Designing a minibinder against a Desulfobacterales potassium transporter

The site on this potassium transporter from Desulfobacterales poses a mixed chemical problem. Positively charged side chains lie beside a surface rich in prolines, aromatic rings and other nonpolar groups, so a binder must bury hydrocarbon without stranding charges or hydrogen-bonding groups. All structures and binding outcomes described here are computational predictions, and none comes from an assay.

The target sequence, possibly one domain of the transporter, is: MVFWILGGGRFGSIAARRLRKREPDAHITIVDSDPEVFCESKEQVDTVVEEGIAFLERNLDDKSRPDWIVATIPVHVAFEWICSTLSDHEVLPLPVPENLFLLLPNSMWGKKGELYVSQADFLCPDNCPEPFDKCFVTGKPRKTEMYRGLEQLKLPEYRSIVIRSHQLAPGVGGYPPSALLSARKEIAEKEGRVLVSTACRCQGVVHACEIRKKV

The starting binder, 64 residues long, is: MTEEELLEWARKNPKEGKAFSENMLNNLPFVVMMYAGDPEALKKYQKAFEIADKILDIVEKEQQ

Co-folded model of the target and the binder:
């Protein structure tokens, strides 16, 4: 199985380590713009010195596709890649509508109007080592996984496009290249406002934008 | 609670240690984005993720 990990810092190193333990025979490529992150690598991995979005732009084609893309860099990879490769359209960033902040669980604003959402409190150390403290207390089965809830959003004037992040190992979230390509194709089909999310069962990031065809 | 106290707790409570650590690590892809501009928060989460990774090593050895 072939994996591309975007990011070789401490978070990328944890992801690579957990992934290797789950997939001993995997072909792993780690991509980072800073060559110094690779100086003491002891993992059996291929390394590429390149910015992660640029790497995807150059290499994400039919013949060199991995099975999984794993993002550990400090950007919404799916959104950034779509914006940078949607050549016939302009993508105009918008803040996520405020009513979604109120509707979605444990929502937090990002610096540029994106929204982070979770079935658990991101900052709460009260998810303590005691098993199921808050999850047990609030701990009925979730009615809807986060990615499904985002897919089913009915917000006037917005299409909701979701890239599901699969948990490949603890700390390793990934999606197949086909998920990115399908999302970009769907976005390109129609002008207007779009919510672009990456989400697993428990957590997500949401960007809003307006898609306009270039004249 | 110190790192060593957490590791000892996980040795005595491997099911709970696994659940805690997997839940903690599941935040990793989103924390890196969410706190990109906050180095102090990232340091705290990085330490937490490193401890969770160690706990998983401990509980995985117990499952041989």
């Amino acid at each position: 199985m072939v994996f591309w990990i975007l990011g070789g810092g401490r978070f990328g190193s944890i992801a690579a380590r957990r992934l290797r333990k789950r997939e001993p025979d995997a072909h792993i490529t780690i991509v980072d713009s800073d060559p110094e992150v690779f100086c003491e690598s002891k993992e059996q991995v291929d390394t590429v010195v390149e910015e992660g979005i640029a790497f995807l732009e150059r290499n994400l084609d039919d013949k060199s596709r991995p099975d999984w893309i794993v993002a550990t860099i400090p950007v919404h990879v799916a959104f950034e890649w779509i914006c940078s490769t949607l050549s016939d359209h302009e993508v105009l960033p918008l803040p996520v509508p405020e009513n979604l902040f109120l509707l979605l669980p444990n929502s937090m604003w990002g610096k540029k109007g994106e929204l982070y959402v979770s079935q658990a409190d991101f900052l709460c150390p009260d998810n303590c080592p005691e098993p199921f403290d808050k999850c047990f207390v609030t701990g009925k089965p979730r009615k809807t996984e986060m990615y499904r809830g985002l897919e089913q959003l009915k917000l006037p004037e917005y299409r909701s496009i979701v890239i599901r992040s699969h948990q490949l190992a603890p700390g390793v979230g990934g999606y197949p290249p086909s998920a990115l390509l399908s999302a970009r194709k769907e976005i390109a089909e129609k002008e207007g406002r779009v919510l672009v999310s990456t989400a697993c069962r428990c957590q997500g990031v949401v960007h809003a934008c307006e898609i306009r065809k270039k004249v | 609670m110190t790192e060593e106290e957490l590791l000892e707790w996980a040795r005595k409570n491997p099911k709970e240690g696994k659940a805690f650590s997997e839940n903690m690590l599941n935040n990793l892809p989103f924390v890196v984005m969410m706190y990109a501009g906050d180095p102090e928060a990232l340091k705290k989460y990085q330490k937490a993720f490193e401890i969770a990774d160690k706990i998983l090593d401990i509980v995985e050895k117990e499952q041989q």

The binder has three helices. Its second helix sets Leu28 and Val32 against target Phe11, Phe30 against target Cys200, Gln203 and Gly204, and Met33 and Met34 against target Tyr116. Its third helix pairs Glu50, Asp53, Asp57 and Glu60 with the basic target residues Arg10, Arg17, Arg18 and Lys21. Each candidate is compared with the parent, meaning the best design so far.

The first candidate changes asparagine 27 to threonine, phenylalanine 30 to isoleucine and leucine 42 to arginine. One would expect it to bind much more weakly than the parent, and it has no reliable modelled pose. Shortening residue 27 may break its hydrogen bond to target Gln203, isoleucine lacks the flat ring that lies against target Gly204, and arginine brings charge to a nonpolar contact with target Phe11.

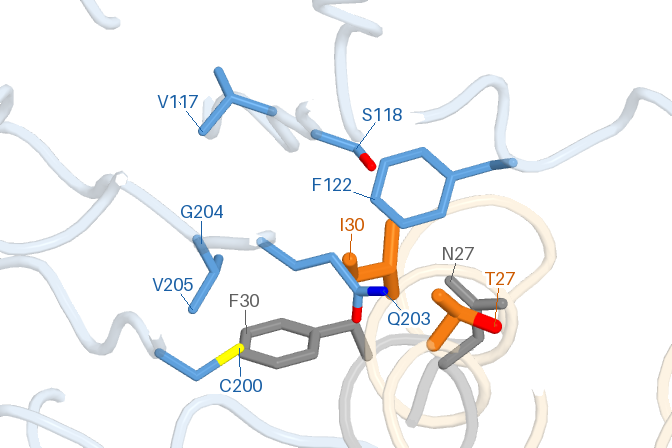
Binder Ile30 and Thr27 are laid onto the parent's pose near target Phe122, Cys200 and Gln203, with old side chains gray, new ones orange and target residues blue. These views use one predicted model apiece and draw its polar contacts as dashes; the text follows the consensus of the predictions, so the two can differ.

The next candidate changes methionine 34 to leucine, leucine 56 to tyrosine and glutamate 60 to arginine. Its predicted grip on the target loosens greatly, and its placement is uncertain. Binder Glu60 forms salt bridges with target Arg18 and Lys21, so reversing its charge plausibly creates repulsion. Branched Leu34 may also fit poorly against target Met108, Tyr116 and Phe122, and bulky Tyr56 may crowd target Arg18 and Pro170.

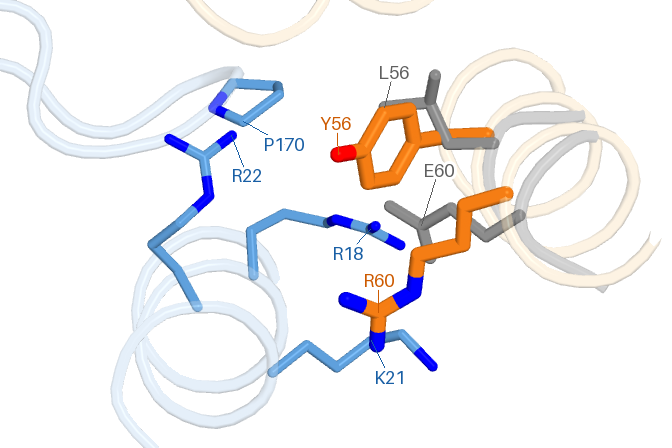
Binder Arg60 and Tyr56 are laid onto the parent's pose near target Arg18, Lys21 and Pro170.

Another candidate changes asparagine 27 to glutamine, tyrosine 45 to phenylalanine and glutamate 62 to alanine. What this produces, in the model, is tighter binding. Binder residue 27, now one carbon longer, trades its hydrogen bond with target Gln203 for one to the backbone of target Leu123, against which it also packs. Binder Phe45 rests on target Leu123, Cys124 and Pro125, where tyrosine made no steady contact, perhaps because its hydroxyl was costly to bury. Binder residue 62 remains out of contact, while Met1 gains a hold on target Glu130 and Pro131. The credit cannot be divided, and all three changes pass into the new parent.

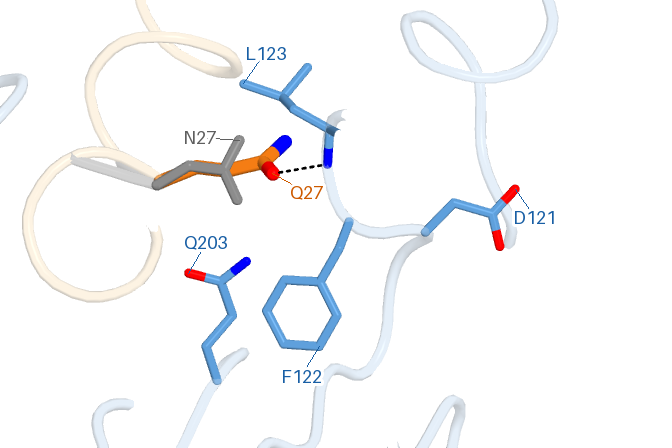
The change of asparagine 27 to glutamine is shown with target Asp121, Phe122, Leu123 and Gln203.

A candidate built on this parent changes lysine 44 to leucine, glutamine 46 to lysine and aspartate 57 to glutamate. It is expected to bind far more weakly. Binder Leu44 gives up lysine's salt bridge with target Asp126 and its packing on Pro125. Binder Lys46 keeps target Phe11 but leaves the like-charged Arg10. Binder Glu57 pairs with target Arg17 but no longer with Arg18 or Lys21, suggesting that reach matters as well as charge. The binder's Met1 contacts also disappear.

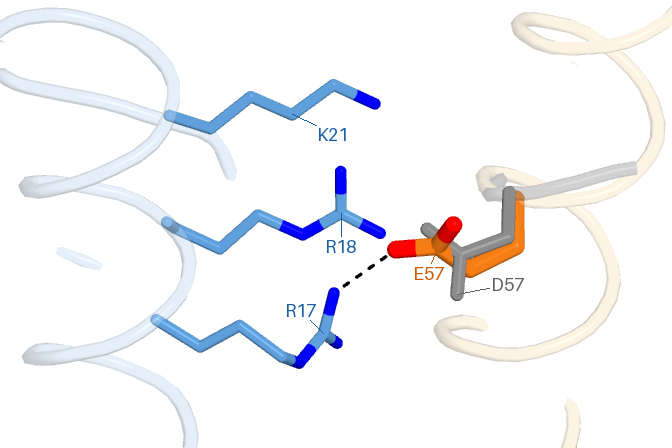
The change of aspartate 57 to glutamate is shown with target Arg17, Arg18 and Lys21.

The following candidate changes glutamine 27 to valine, phenylalanine 30 to glutamate and aspartate 57 to glutamate. Its computed grip loosens sharply, with no dependable pose. Valine's side chain cannot hydrogen-bond to the backbone of target Leu123, and glutamate at binder position 30 would put a poorly compensated charge where a ring packs on target Cys200 and Gly204.

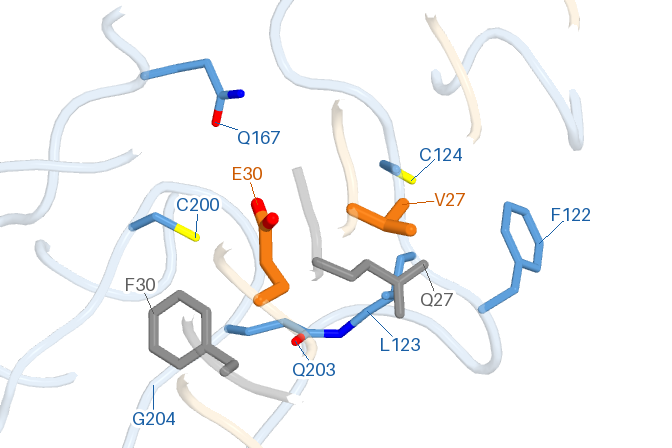
Binder Val27 and Glu30 appear with target Leu123, Cys200, Gln203 and Gly204.

Changing glutamine 27 to histidine, valine 32 to leucine and leucine 42 to glutamate produces much weaker predicted binding. The binder shifts on the target. Its His27 packs on target Gln203 and loses Leu123, its Leu32 loses target Ile73, and its charged Glu42 leaves target Phe11 and only grazes Pro74. New hydrogen bonds to target Gln167 and Lys111 apparently do not compensate.

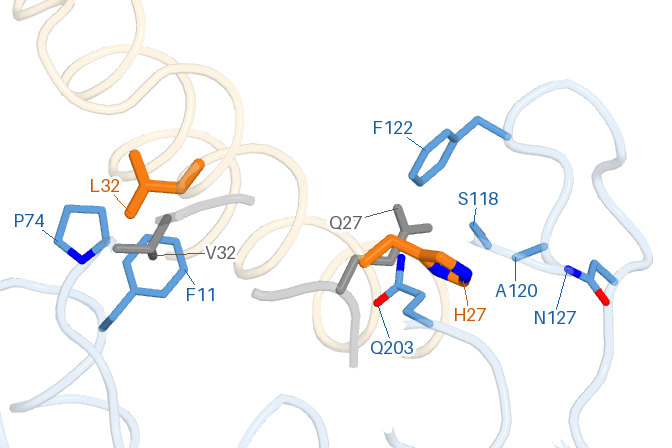
Binder His27 and Leu32 appear with target Phe11, Pro74, Phe122 and Gln203.

The next changes are leucine 25 to methionine, glutamine 27 to leucine and glutamate 50 to phenylalanine. One would expect this candidate to bind more weakly than the parent. Binder Met25 keeps target Pro170 and adds Gly171, but Leu27 exchanges the hydrogen bond to target Leu123 for packing on Gln203. Binder Phe50 forfeits the salt bridge with target Arg10 and finds no steady partner. The lost polar pairings probably outweigh the added packing.

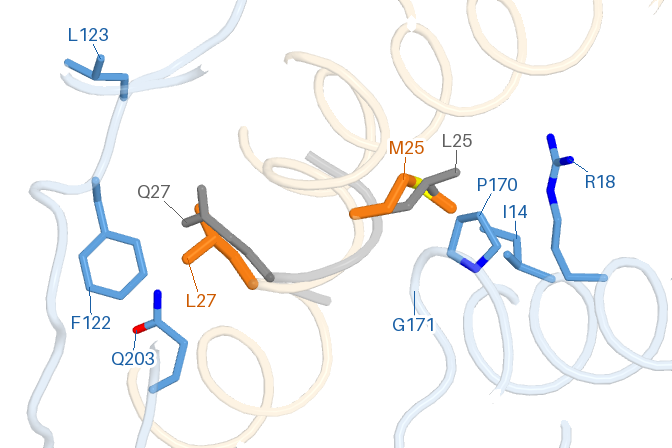
Binder Met25 and Leu27 appear with target Leu123, Pro170, Gly171 and Gln203.

With phenylalanine 20 to valine, methionine 33 to tryptophan and glutamine 46 to tyrosine, the modelled grip loosens greatly and the pose is unresolved. Valine is probably too small to cover the target's Pro129 to Pro131 loop and Phe136. Tryptophan may be too large for methionine's place among target Val75, His76, Tyr116 and Val205, and tyrosine adds bulk beside target Arg10 and Phe11.

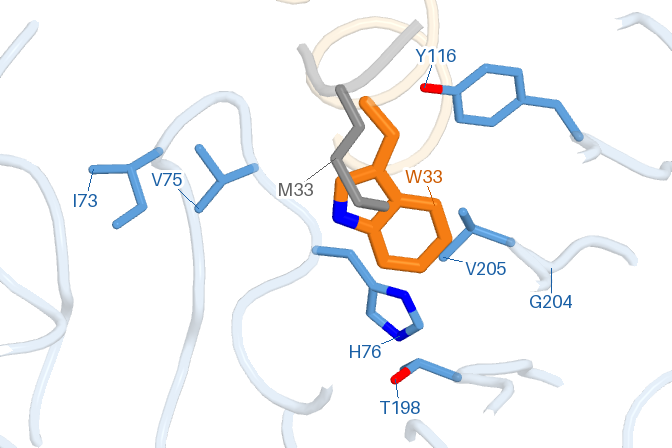
The change of methionine 33 to tryptophan is shown with target Val75, His76, Tyr116 and Val205.

Another candidate changes glutamine 27 to isoleucine, phenylalanine 45 to asparagine and glutamate 50 to aspartate. The predicted result is far weaker binding, without a trustworthy pose. The first two changes remove both an amide and a ring that engage target Leu123, while the shorter acid may fall short of target Arg10.

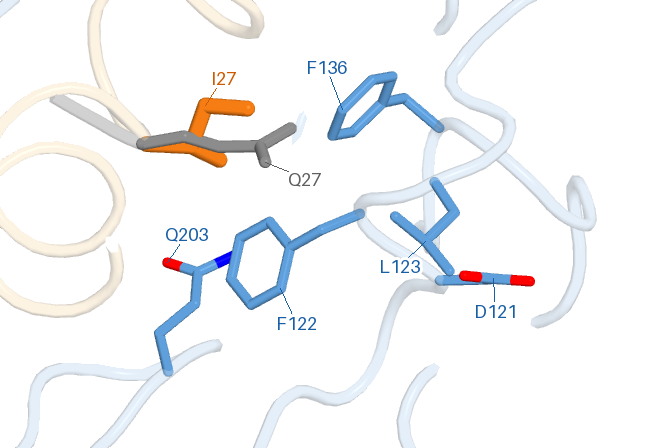
The change of glutamine 27 to isoleucine is shown with target Phe122, Leu123 and Gln203.

A candidate changing glutamine 27 to phenylalanine, methionine 34 to arginine and alanine 41 to histidine is expected to bind much more weakly. Binder Phe27 packs on target Ala120, Phe122 and Gln203 but loses the hydrogen bond to Leu123. Binder Arg34 loses target Phe122 and brings charge to Met108 and Tyr116, while binder His41 loses alanine's contact with target Pro125. Extra bulk seems a poor substitute for fit.

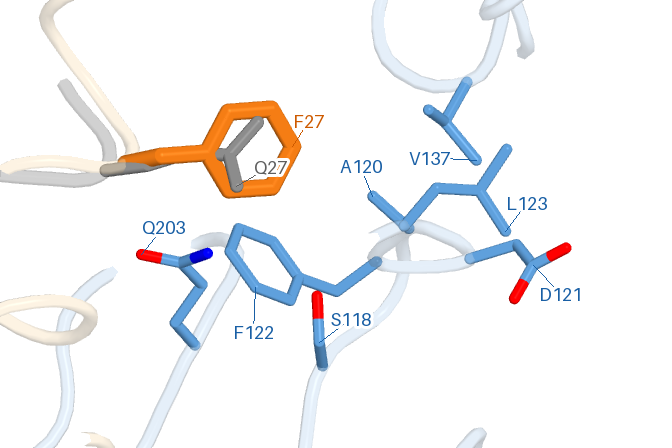
The change of glutamine 27 to phenylalanine is shown with target Ala120, Phe122, Leu123 and Gln203.

Next come asparagine 26 to arginine, glutamate 50 to alanine and leucine 56 to arginine. The predicted grip loosens severely, leaving no credible pose. Binder Ala50 cannot pair with target Arg10, and Arg56 would face the like charge of target Arg18. Binder Asn26 only brushes the target around Gln167 and Pro170, where a long arginine may not fit.

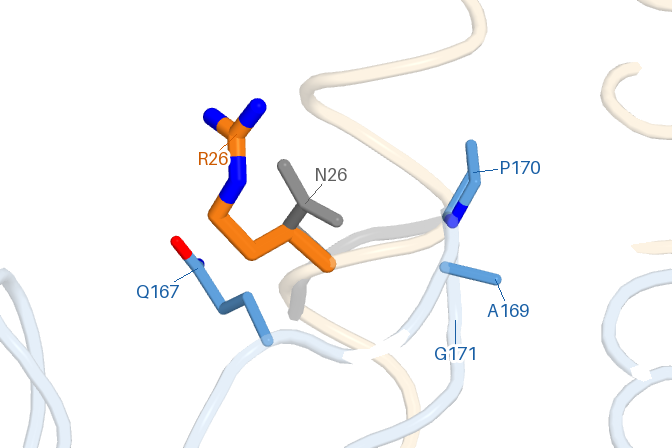
The change of asparagine 26 to arginine is laid onto the parent's pose near target Gln167, Ala169 and Pro170.

Changing glutamate 22 to aspartate, tyrosine 35 to phenylalanine and alanine 36 to lysine yields far weaker computed binding and no well-defined pose. In the parent these residues rest on target Pro170, Pro125 and Pro74, respectively. A long, charged lysine in the binder's loop is the most drastic change, but the contacts do not reveal which is responsible.

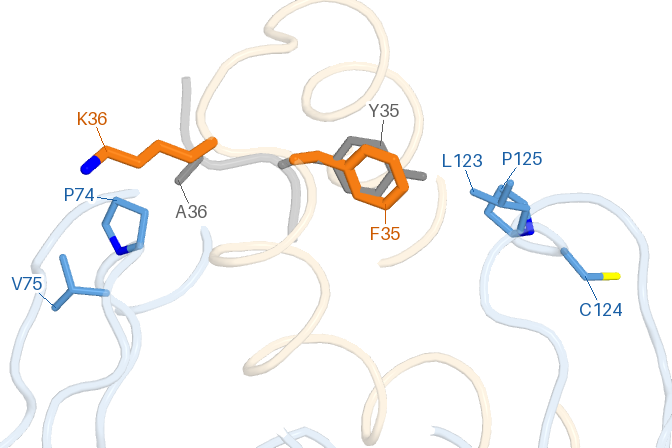
Binder Phe35 and Lys36 appear with target Pro74, Val75 and Pro125.

The following candidate changes leucine 6 to phenylalanine, alanine 19 to proline and alanine 36 to glutamine. One would expect much weaker binding, and its position on the target is uncertain. Binder Ala19 scarcely meets target Phe136, but proline lacks a backbone hydrogen-bond donor and could distort the second helix. The larger Phe6 and Gln36 may crowd target Pro131 and Pro74.

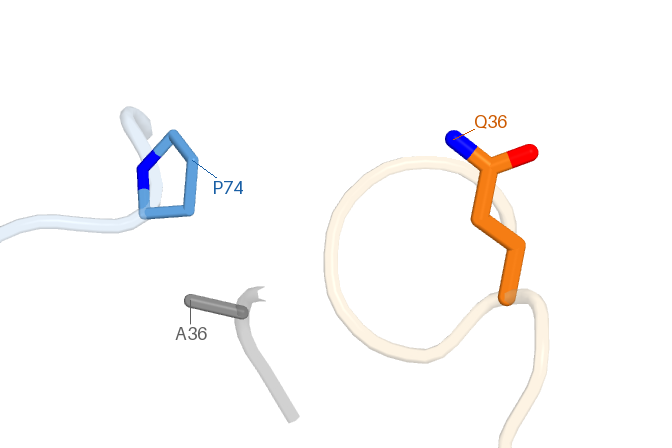
The change of alanine 36 to glutamine is laid onto the parent's pose beside target Pro74.

With leucine 28 to methionine, valine 32 to isoleucine and methionine 33 to isoleucine, the predicted grip tightens. Flexible binder Met28 keeps target Phe11 and Ile14 and reaches Gly171. Binder Ile32 retains valine's branching and contacts while adding target Thr72. Binder Ile33 gives up target His76 and Val205 but keeps Val75 and Tyr116, including its backbone hydrogen bond to the latter. Elsewhere, binder Gln27 adds a hydrogen bond to target Gln203, Asn23 meets target Phe136, and Phe30 meets target Ala199. The set appears to seat the helix more closely, and all three changes pass into the new parent.

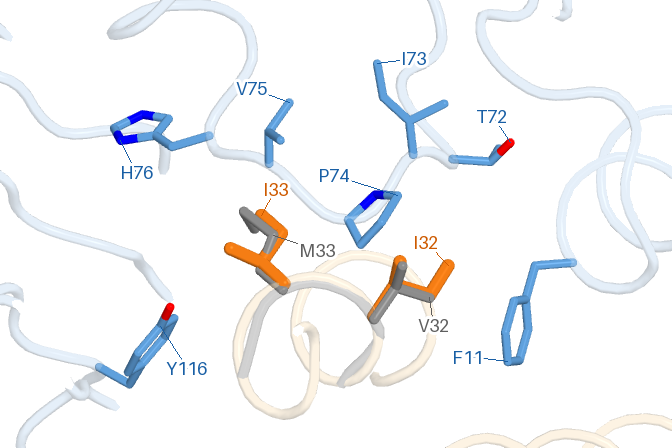
Binder Ile32 and Ile33 appear with target Phe11, Thr72, Pro74, Val75 and Tyr116.

A candidate from this parent changes asparagine 26 to glutamate, phenylalanine 30 to tryptophan and lysine 44 to arginine. What it produces is weaker predicted binding. Binder Trp30 gains target Ser165 and a hydrogen bond to Gln203 but loses Val205, and Glu26 remains peripheral. Binder Arg44 loses lysine's salt bridge, only skimming target Asp126 and Pro125. Binder Phe20 and Glu22 also release target Phe136 and Pro170, so local gains may be outweighed by losses elsewhere.

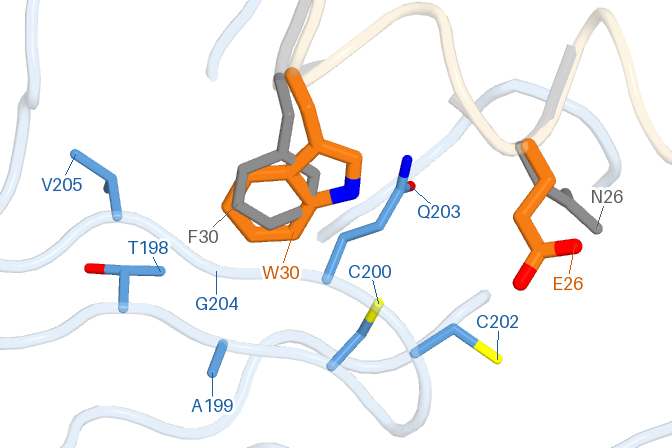
Binder Trp30 and Glu26 appear with target Thr198, Cys200, Gln203 and Val205.

The best design overall therefore carries Gln27, Met28, Ile32, Ile33, Phe45 and Ala62. It has a confidently modelled interface and is predicted to bind far more tightly than the starting binder.

Its sequence is: MTEEELLEWARKNPKEGKAFSENMLNQMPFVIIMYAGDPEALKKFQKAFEIADKILDIVEKAQQ

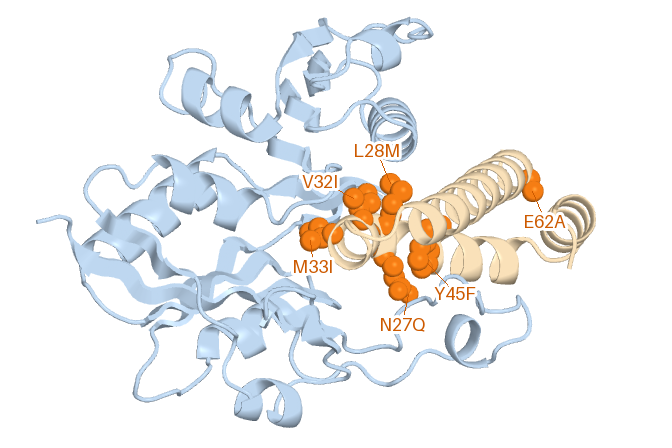
The final complex shows the target in pale blue, the binder in pale orange and side chains that differ from the start as orange spheres.

Because the changes come in groups, the preferences at single positions are inferences. The predictions favor a nonpolar center, with binder Met28, Ile32 and Leu42 around target Phe11, Ile33 and Met34 on target Tyr116, Phe30 against target Thr198 to Cys200 and Gln203 to Val205, and Phe45 on target Leu123 to Pro125. At binder position 27 they favor glutamine, whose amide reaches both target Gln203 and the Leu123 backbone. At the edges they favor keeping binder Phe20 against target Pro131 and Phe136, Lys44 opposite target Asp126, and Asp53, Asp57 and Glu60 along the basic target helix. They disfavor charge in the nonpolar center, positive side chains facing target Arg18, larger residues at binder positions 36 and 41, proline within the second helix, and longer replacements for Lys44 or Asp57, even when the charge is conserved.